Antibody design against the ribonuclease P protein component

The target is the ribonuclease P protein component from Planctomycetota: MSDPAPDNLRFPKEARLRAKSDFDLVFSDKRTAADHRLVVHGRPHAGAARLGLVVSRKVGGAVTRNRWKRLLREAFRLERHGLPALDLVCIPRPKARPDLAELRRSLRELSARIARQWDPTA

Our starting antibody Fv, numbered sequentially along each chain, is: VH: QVQLVQSGAEVKKPGASVKVSCKASGYTFTIHAMHWVRQAPGQGLEWMGYIFPLDDVTKYNEKFRGKATMTSDTSASTAYMELSSLRSDDTAVYYCARVSITRFVADYWGQGTTVTVSS VL: DIVMTQSPSTLSASVGDRVTITCKASQDISIYLAWYQQKPGKAPKLLISDASSLQSGVPSRFSGSGSGTEFTLTISSLQPDDFATYFCQQNYEYPWTFGQGTKLEIK

The predicted pose of the binder on its target:
Amino acid sequence: MSDPAPDNLRFPKEARLRAKSDFDLVFSDKRTAADHRLVVHGRPHAGAARLGLVVSRKVGGAVTRNRWKRLLREAFRLERHGLPALDLVCIPRPKARPDLAELRRSLRELSARIARQWDPTA
Amino acid sequence: QVQLVQSGAEVKKPGASVKVSCKASGYTFTIHAMHWVRQAPGQGLEWMGYIFPLDDVTKYNEKFRGKATMTSDTSASTAYMELSSLRSDDTAVYYCARVSITRFVADYWGQGTTVTVSS
Amino acid sequence: DIVMTQSPSTLSASVGDRVTITCKASQDISIYLAWYQQKPGKAPKLLISDASSLQSGVPSRFSGSGSGTEFTLTISSLQPDDFATYFCQQNYEYPWTFGQGTKLEIK
């Protein structure tokens, strides 16, 4: 699997949800939204949106899982500035097929739904 | 409507401390970070840090680490900033400003609290 | 830290003039730039976020543009209420930093 071109590789570390405790916090609040592609959990964060991924073996083998990860990271990179300030944990659903344009739409719509759960006046 | 009301002006001697309050209303206090910004007389704006009340998490500009302590009281929808070991160059107007989860920008500001440090 | 440099520091203009204020970032900040207006004795007021998005209630004579390292605030026809100090601010990374300000004065 080849890497993207250098100018398109940036997914800054501050955009990644890294610590186990951060994942645990996001899951503990049980604030979710889903479509046929993704289940997304979200929790307010004081900085710009961050992305965590949970890609189960149920979505396929290693090649399929790595394609999911790459496409979700790229979709997030492209959408990040317009997303609510949430820690987002994205979980691909087993029967979904990854597609960049559809994942970008899913991120926008699902994150907005989660933000409204946290702040109904938004 | 969103409103941030800060405590009144303070005059302090060098070495003292001061605690500025910022009472929020018109929004869900816990899910929006409260930032602090200072403005020395005749000078520009300087970001000091934030408190995020949902997690009680703070982030400081390194310039103010050890000088400023940011806290919140969720039951009172109030954020606080304490400045310790005051010096004359801590004389400034101190602002609180809300940064919402839907707009990552300081969209509402308190009226400012003037802190004057003089011998 | 990202350094934000505004030019000019002071700008003299008349009612009805078109003015432009420039803000340069020391590194690429994409579109993560805001503009604030501040009048004497008052808190800053958000005018523009994300380089070009006008805050609700801000007159349409204000506009912003730019990306990367160069940004502009433009006022198409100055009104008496527009004489103030203007600050740019990056929210790309912490610590957040402001430009030094541009004071817009009546000529």
């Amino acid at each position: 699997m080849s890497d993207p071109a250098p100018d398109n590789l940036r997914f800054p570390k501050e955009a990644r949800l890294r610590a186990k405790s951060d994942f645990d916090l996001v899951f503990s609040d049980k604030r979710t939204a889903a479509d046929h592609r993704l289940v997304v959990h979200g929790r307010p964060h004081a900085g710009a949106a961050r992305l965590g991924l949970v890609v189960s073996r149920k979505v396929g083998g290693a090649v399929t899982r790595n394609r999911w990860k790459r496409l979700l990271r790229e979709a997030f990179r492209l959408e990040r500035h317009g997303l609510p300030a949430l820690d987002l944990v994205c979980i691909p659903r087993p029967k979904a097929r990854p597609d960049l344009a559809e994942l970008r739409r899913s991120l926008r719509e699902l994150s907005a739904r989660i933000a409204r759960q946290w702040d109904p006046t938004a | 409507q969103v409103q941030l009301v800060q405590s009144g002006a303070e005059v302090k001697k060098p070495g003292a401390s001061v605690k500025v309050s910022c009472k929020a209303s018109g929004y869900t206090f816990t899910i929006h970070a409260m930032h602090w910004v200072r403005q020395a007389p005749g000078q520009g704006l300087e970001w000091m840090g934030y408190i995020f009340p949902l997690d009680d998490v703070t982030k400081y500009n390194e310039k103010f680490r050890g000088k400023a302590t940011m806290t919140s009281d969720t039951s009172a929808s109030t954020a606080y900033m304490e400045l310790s070991s005051l010096r004359s160059d801590d004389t400034a107007v101190y602002y609180c400003a809300r940064v919402s989860i839907t707009r990552f920008v300081a969209d509402y500001w308190g009226q400012g609290t003037t802190v004057t440090v003089s011998s | 830290d990202i350094v934000m440099t505004q030019s000019p520091s002071t700008l003299s203009a008349s009612v009805g003039d078109r003015v432009t204020i420039t803000c340069k970032a020391s590194q690429d900040i994409s579109i993560y730039l805001a503009w604030y207006q501040q009048k004497p004795g008052k808190a800053p007021k958000l005018l523009i976020s994300d380089a070009s998005s006008l805050q609700s209630g801000v007159p349409s004579r204000f506009s912003g543009s730019g990306s990367g390292t160069e940004f502009t605030l433009t006022i198409s026809s100055l009104q008496p209420d527009d004489f103030a100090t203007y600050f740019c601010q990056q929210n790309y990374e912490y610590p957040w930093t402001f430009g030094q300000g541009t004071k817009l004065e009546i000529k």

Every structure and binding effect described here is computed, not measured.

1. We begin with heavy-chain D55R, replacing an aspartate that forms a salt bridge with target Arg43. Due to this replacement, the predicted interaction is undermined, and the starting design remains the incumbent, our best so far. The variant cannot be placed reliably on the target, but turning an attraction into a possible repulsion is a plausible cost.

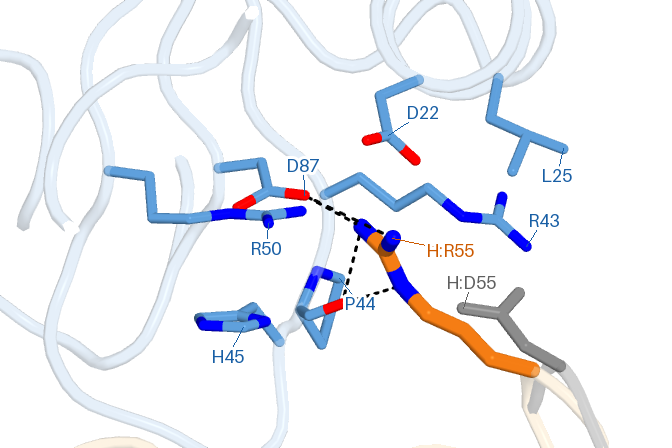
Heavy-chain D55R near target Asp22, Arg43, Arg50 and Asp87, with the old side chain gray, the new one orange and target residues blue. The close-ups each come from a single predicted structure, whose polar contacts are dashed; the text counts only contacts that most of the models share.

2. Next is heavy-chain F52L, where the phenylalanine rests against target Pro44, His45 and Ala46. Were the binder to take on F52L, the expected result would be improved binding, so we keep it. Leucine touches the same loop residues. The contacts do not explain the gain, though a smaller, nonaromatic side chain may fit more comfortably.

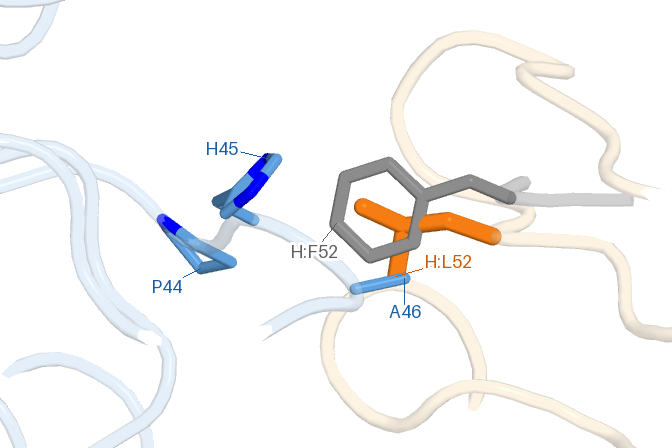
Heavy-chain F52L beside target Pro44, His45 and Ala46.

3. Now consider heavy-chain D55R+D56N+F104R. In the incumbent, Asp55 only grazes target Arg43, Asp56 has no lasting partner, and Phe104 lies against target Ala46, Gly47 and Ala85. When these replacements are introduced, predicted binding is improved, and all are carried forward. The binder shifts, and heavy-chain Arg104 hydrogen-bonds to the backbone of target Gly47, His81 and Leu83, a role that suits arginine's many donors. Heavy-chain Asn56 stays free, while Arg55 forms salt bridges with target Asp22 and Asp87, despite the target's nearby Arg43 and Arg50. The new pose may accommodate a replacement that hurt earlier, but we cannot divide the credit.

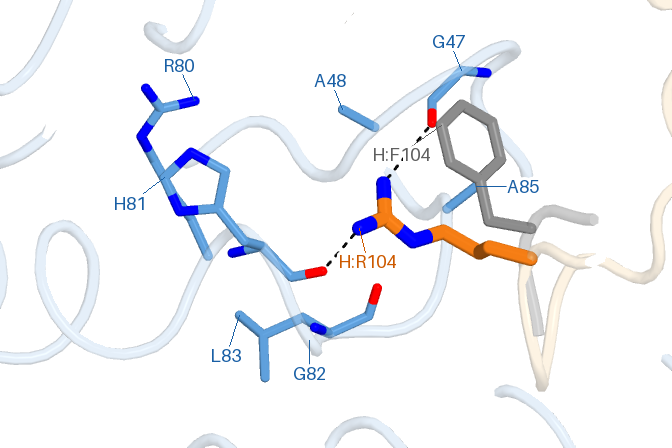
Heavy-chain F104R among target Gly47, His81, Leu83 and Ala85.

4. Heavy-chain I31F comes with light-chain Y32H+Y94T. The isoleucine touches target Pro44, Trp118 and Asp119; light-chain Tyr32 meets target His81 and Gly82, and light-chain Tyr94 hydrogen-bonds to the backbone of target Gly47. This set, applied to our binder, yields one predicted to be about equivalent, so the incumbent stays. Heavy-chain Phe31 retains only target Trp118, light-chain His32 retains target His81, and light-chain Thr94 loses contact. New packing of heavy-chain Ile101 against target Leu86 and Trp118 may compensate.

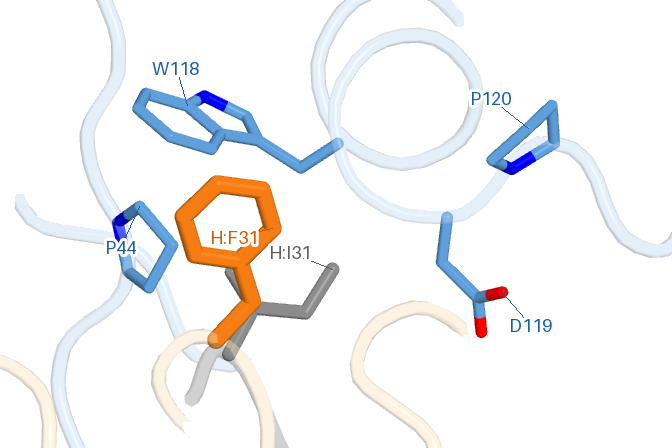
Heavy-chain I31F near target Pro44, Trp118 and Asp119.

5. Light-chain Y94H changes only the tyrosine bonded to target Gly47. The predicted interaction is essentially undisturbed by it, and we keep the tyrosine. Histidine merely brushes target Gly47, which heavy-chain Tyr50 also stops leaning on, while light-chain Tyr32 gains a hydrogen bond to the backbone of target Gly82. These changes may roughly cancel.

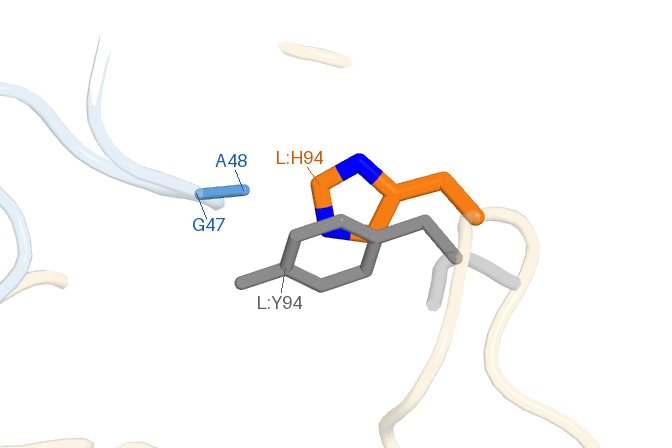
Light-chain Y94H beside target Gly47 and Ala48.

6. Take heavy-chain H32Y with light-chain Q27N+Y92N. The histidine sits against target Asp119, the glutamine skims target Asn8, and the tyrosine contacts target Asn8 and His81. Were the binder to adopt these, the result would be a large predicted loss of binding, so we leave them. No dependable structure emerges. Crowding at heavy-chain position 32 or loss of the light-chain ring could be responsible, but both are guesses.

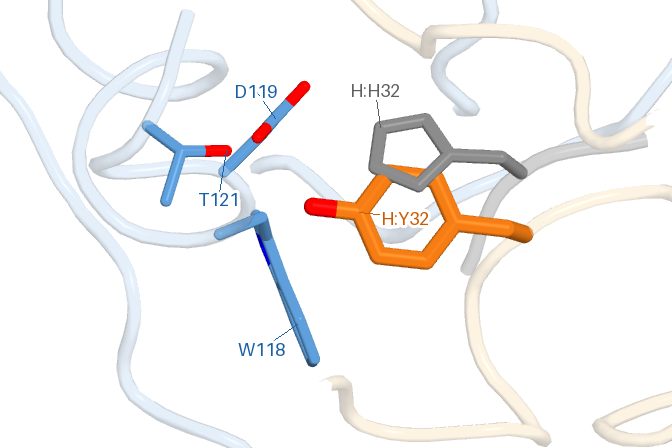
Heavy-chain H32Y near target Trp118, Asp119 and Thr121.

7. Light-chain E93D shortens a glutamate that has only marginal contact with target Asn8. When it enters the incumbent, modelled binding is improved, and it stays. The aspartate forms a salt bridge with target Arg80 and a hydrogen bond to target His81, while heavy-chain Val57 settles against target His45 and Ala46. Since the charge is unchanged, the advantage probably lies in where the shorter side chain holds it.

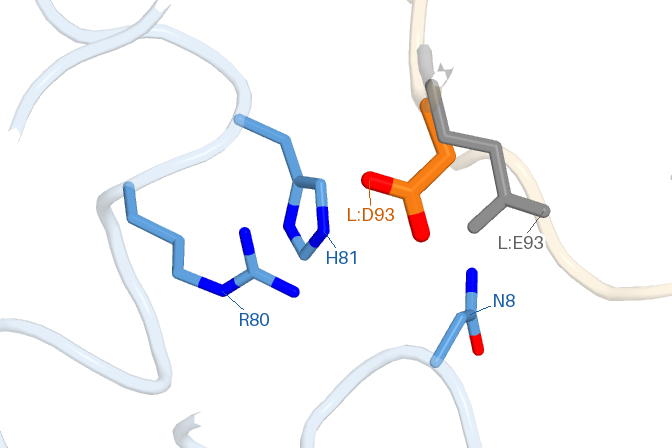
Light-chain E93D with target Asn8, Arg80 and His81.

8. Light-chain D93S replaces that partner of target Arg80 and His81. Applied to this binder, it yields a far looser predicted complex, so aspartate remains. Serine holds neither partner, and heavy-chain Tyr50, Leu52 and Val57 each lose some packing. Together with the glutamate result, this suggests that both charge and placement matter here.

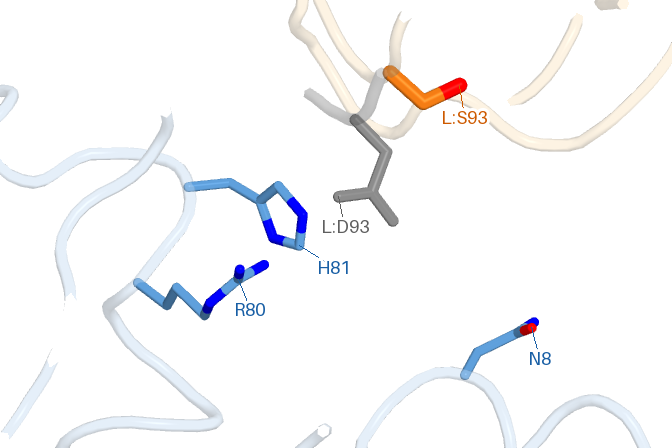
Light-chain D93S with target Asn8, Arg80 and His81.

9. Light-chain S53N alters a serine with no persistent target contact. The computed interaction is about the same with this replacement, and the incumbent stands. Asparagine finds no partner either, which probably explains the indifference.

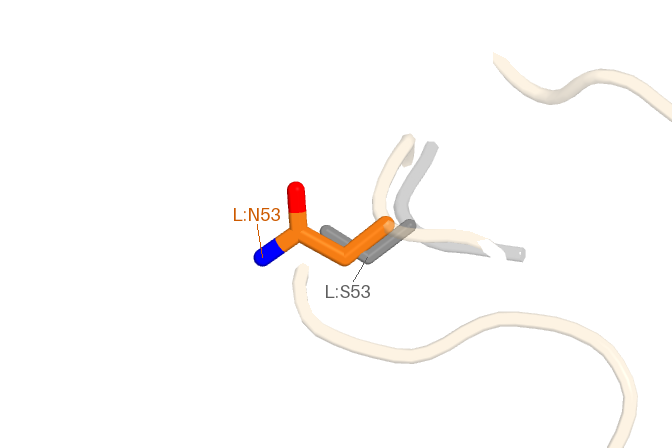
Light-chain S53N, with no target residue close enough to draw.

10. In heavy-chain F29S+I31L+L54Y, the phenylalanine has no regular target partner, the isoleucine touches target Pro44, Trp118 and Asp119, and the leucine at 54 also meets that proline. Were the binder to take these on, we would expect a large loss of binding, and they are dropped. Heavy-chain Tyr54 adds a hydrogen bond to target Arg43, but Leu31 on the same chain keeps only target Trp118. Phenylalanine lost the same contacts in variant 4 without an overall penalty, so that is an incomplete explanation. Removing heavy-chain Phe29, which typically supports its loop from within, may contribute.

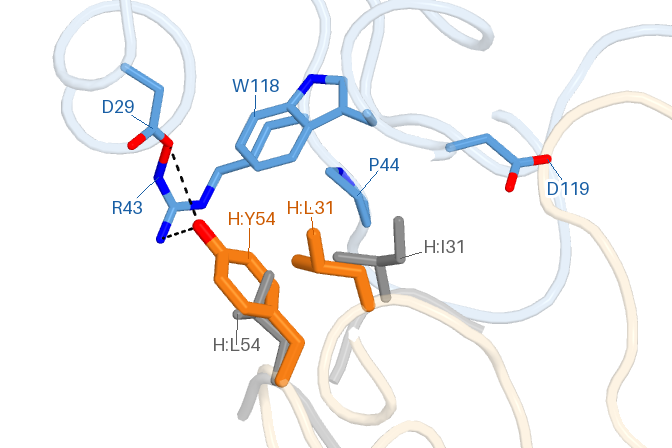
Heavy-chain I31L+L54Y near target Arg43, Pro44, Trp118 and Asp119.

11. Light-chain S30E+S53N+N91H replaces two serines that lack stable target contacts and an asparagine that brushes target His81. When the set is introduced, predicted binding is improved, giving a new incumbent. Light-chain Glu30 just reaches target Leu78 and His81, the new histidine likewise grazes target His81, and light-chain Asn53 stays unengaged. Such faint contacts do not explain the gain. S53N was neutral alone, which hints at the other replacements without separating them.

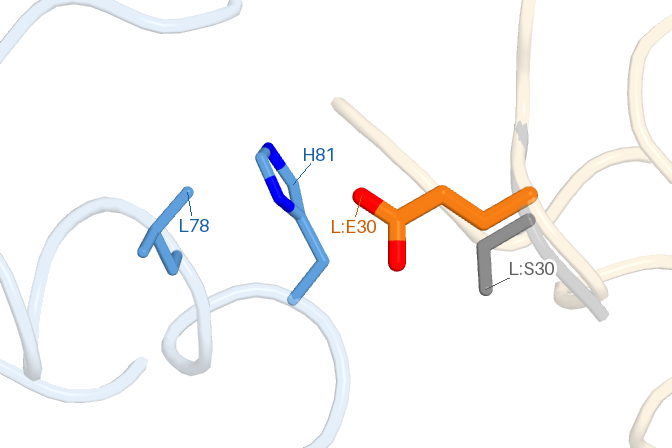
Light-chain S30E near target Leu78 and His81.

12. Now we have heavy-chain A33P+L52F+I101L. The alanine has no settled contact, and the leucine lies along target Pro44 to Ala46. The isoleucine touches target Pro44 and Ala115 and pairs backbone to backbone with target Ala85. Applied together, these yield a binder predicted to be far looser, so the incumbent holds. The replaced positions keep their contacts, and proline adds target Ala46, but heavy-chain Tyr50 loses target Gly47, while heavy-chain Arg55 leaves target Leu25 and nears target Arg43. Undoing the favorable F52L probably contributes, and proline may distort its loop.

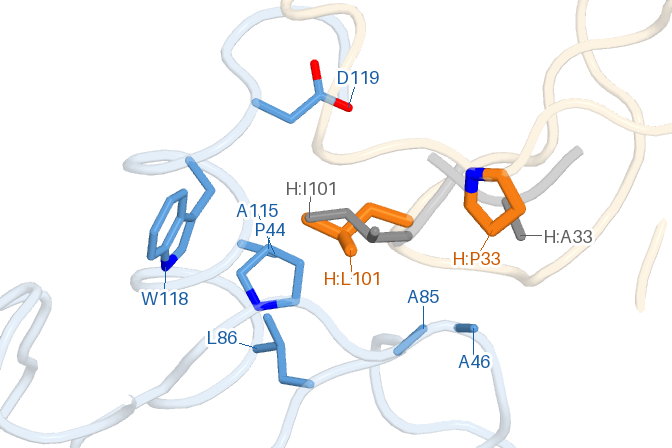
Heavy-chain A33P+I101L among target Pro44, Ala46, Ala85 and Ala115.

13. Heavy-chain V57I accompanies light-chain Y32R+Y92P. The valine rests on target His45 and Ala46. Both tyrosines touch target His81, with the first also meeting target Gly82 and the second hydrogen-bonding to target Asn8. Due to these replacements, the modelled interaction is undermined, and we discard them. The new arginine bonds to the backbone of target His81, but proline gives up target Asn8 and isoleucine scarcely reaches target His45. Heavy-chain Tyr50 again loses target Gly47, and heavy-chain Arg55 approaches like charges, so the cost may be spread widely.

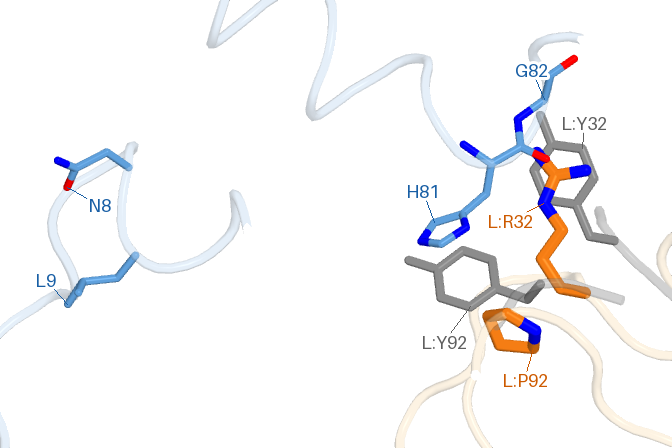
Light-chain Y32R+Y92P near target Asn8, His81 and Gly82.

14. Heavy-chain R55K exchanges an arginine that forms a salt bridge with target Asp22 and leans on target Leu25. Were the binder to take it on, the predicted result would be a loss of binding, so arginine stays. Lysine instead pairs with target Asp87 and hydrogen-bonds to target His45, close to the target's Arg43 and Arg50. Positive charge alone seems insufficient; arginine's reach may let it engage target Asp22 with less repulsion.

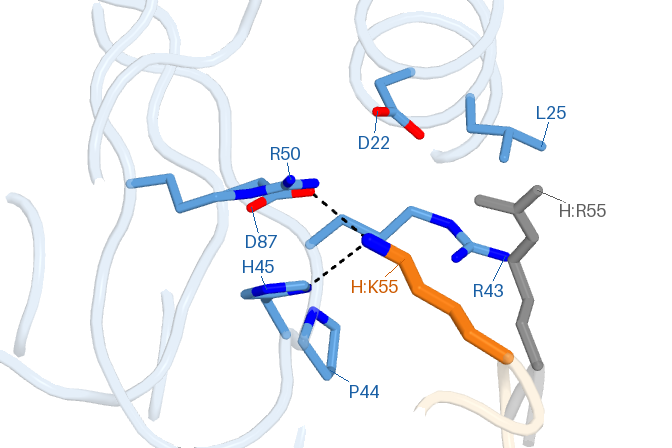
Heavy-chain R55K among target Asp22, Leu25, Arg43, His45, Arg50 and Asp87.

The best design overall is variant 11, carrying heavy-chain F52L+D55R+D56N+F104R and light-chain S30E+S53N+N91H+E93D. It has a confidently modelled interface and is predicted to bind far better than the start.

Its sequence is: VH: QVQLVQSGAEVKKPGASVKVSCKASGYTFTIHAMHWVRQAPGQGLEWMGYILPLRNVTKYNEKFRGKATMTSDTSASTAYMELSSLRSDDTAVYYCARVSITRRVADYWGQGTTVTVSS VL: DIVMTQSPSTLSASVGDRVTITCKASQDIEIYLAWYQQKPGKAPKLLISDASNLQSGVPSRFSGSGSGTEFTLTISSLQPDDFATYFCQQHYDYPWTFGQGTKLEIK

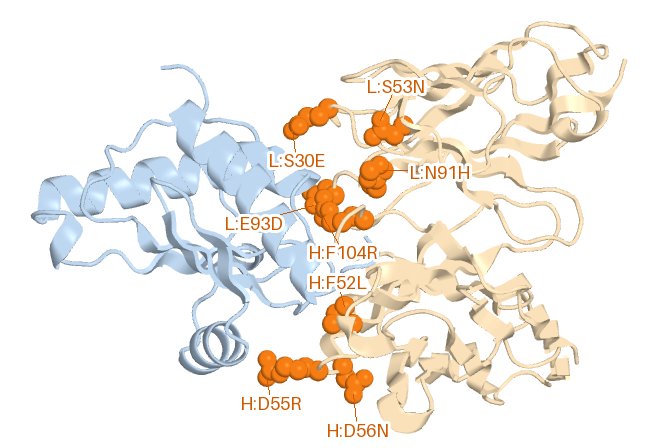
The whole final complex, with the target pale blue, the binder pale orange and side chains that differ from the start as orange spheres.

So what does this target want? Along its Pro44 to Gly47 loop, the predictions favor aliphatic side chains at heavy-chain 31, 52, 54, 57 and 101, with leucine over phenylalanine at 52 directly supported. Heavy-chain Tyr50, Ile101 and Arg104 hydrogen-bond to the target's backbone, heavy-chain His32 meets target Asp119, and light-chain Tyr32 and Tyr92 lie against target His81, although none of these was changed alone.

For charged contacts, the predictions favor aspartate at light-chain 93, facing target Arg80 and His81, and arginine at heavy-chain 55, facing target Asp22, provided its accompanying heavy-chain replacements are present. They disfavor glutamate or serine at the former and lysine at the latter. Light-chain 53 and 94 tolerate some change, while the combinations that introduce proline or replace heavy-chain Phe29, heavy-chain His32 or light-chain Tyr92 are predicted to weaken binding.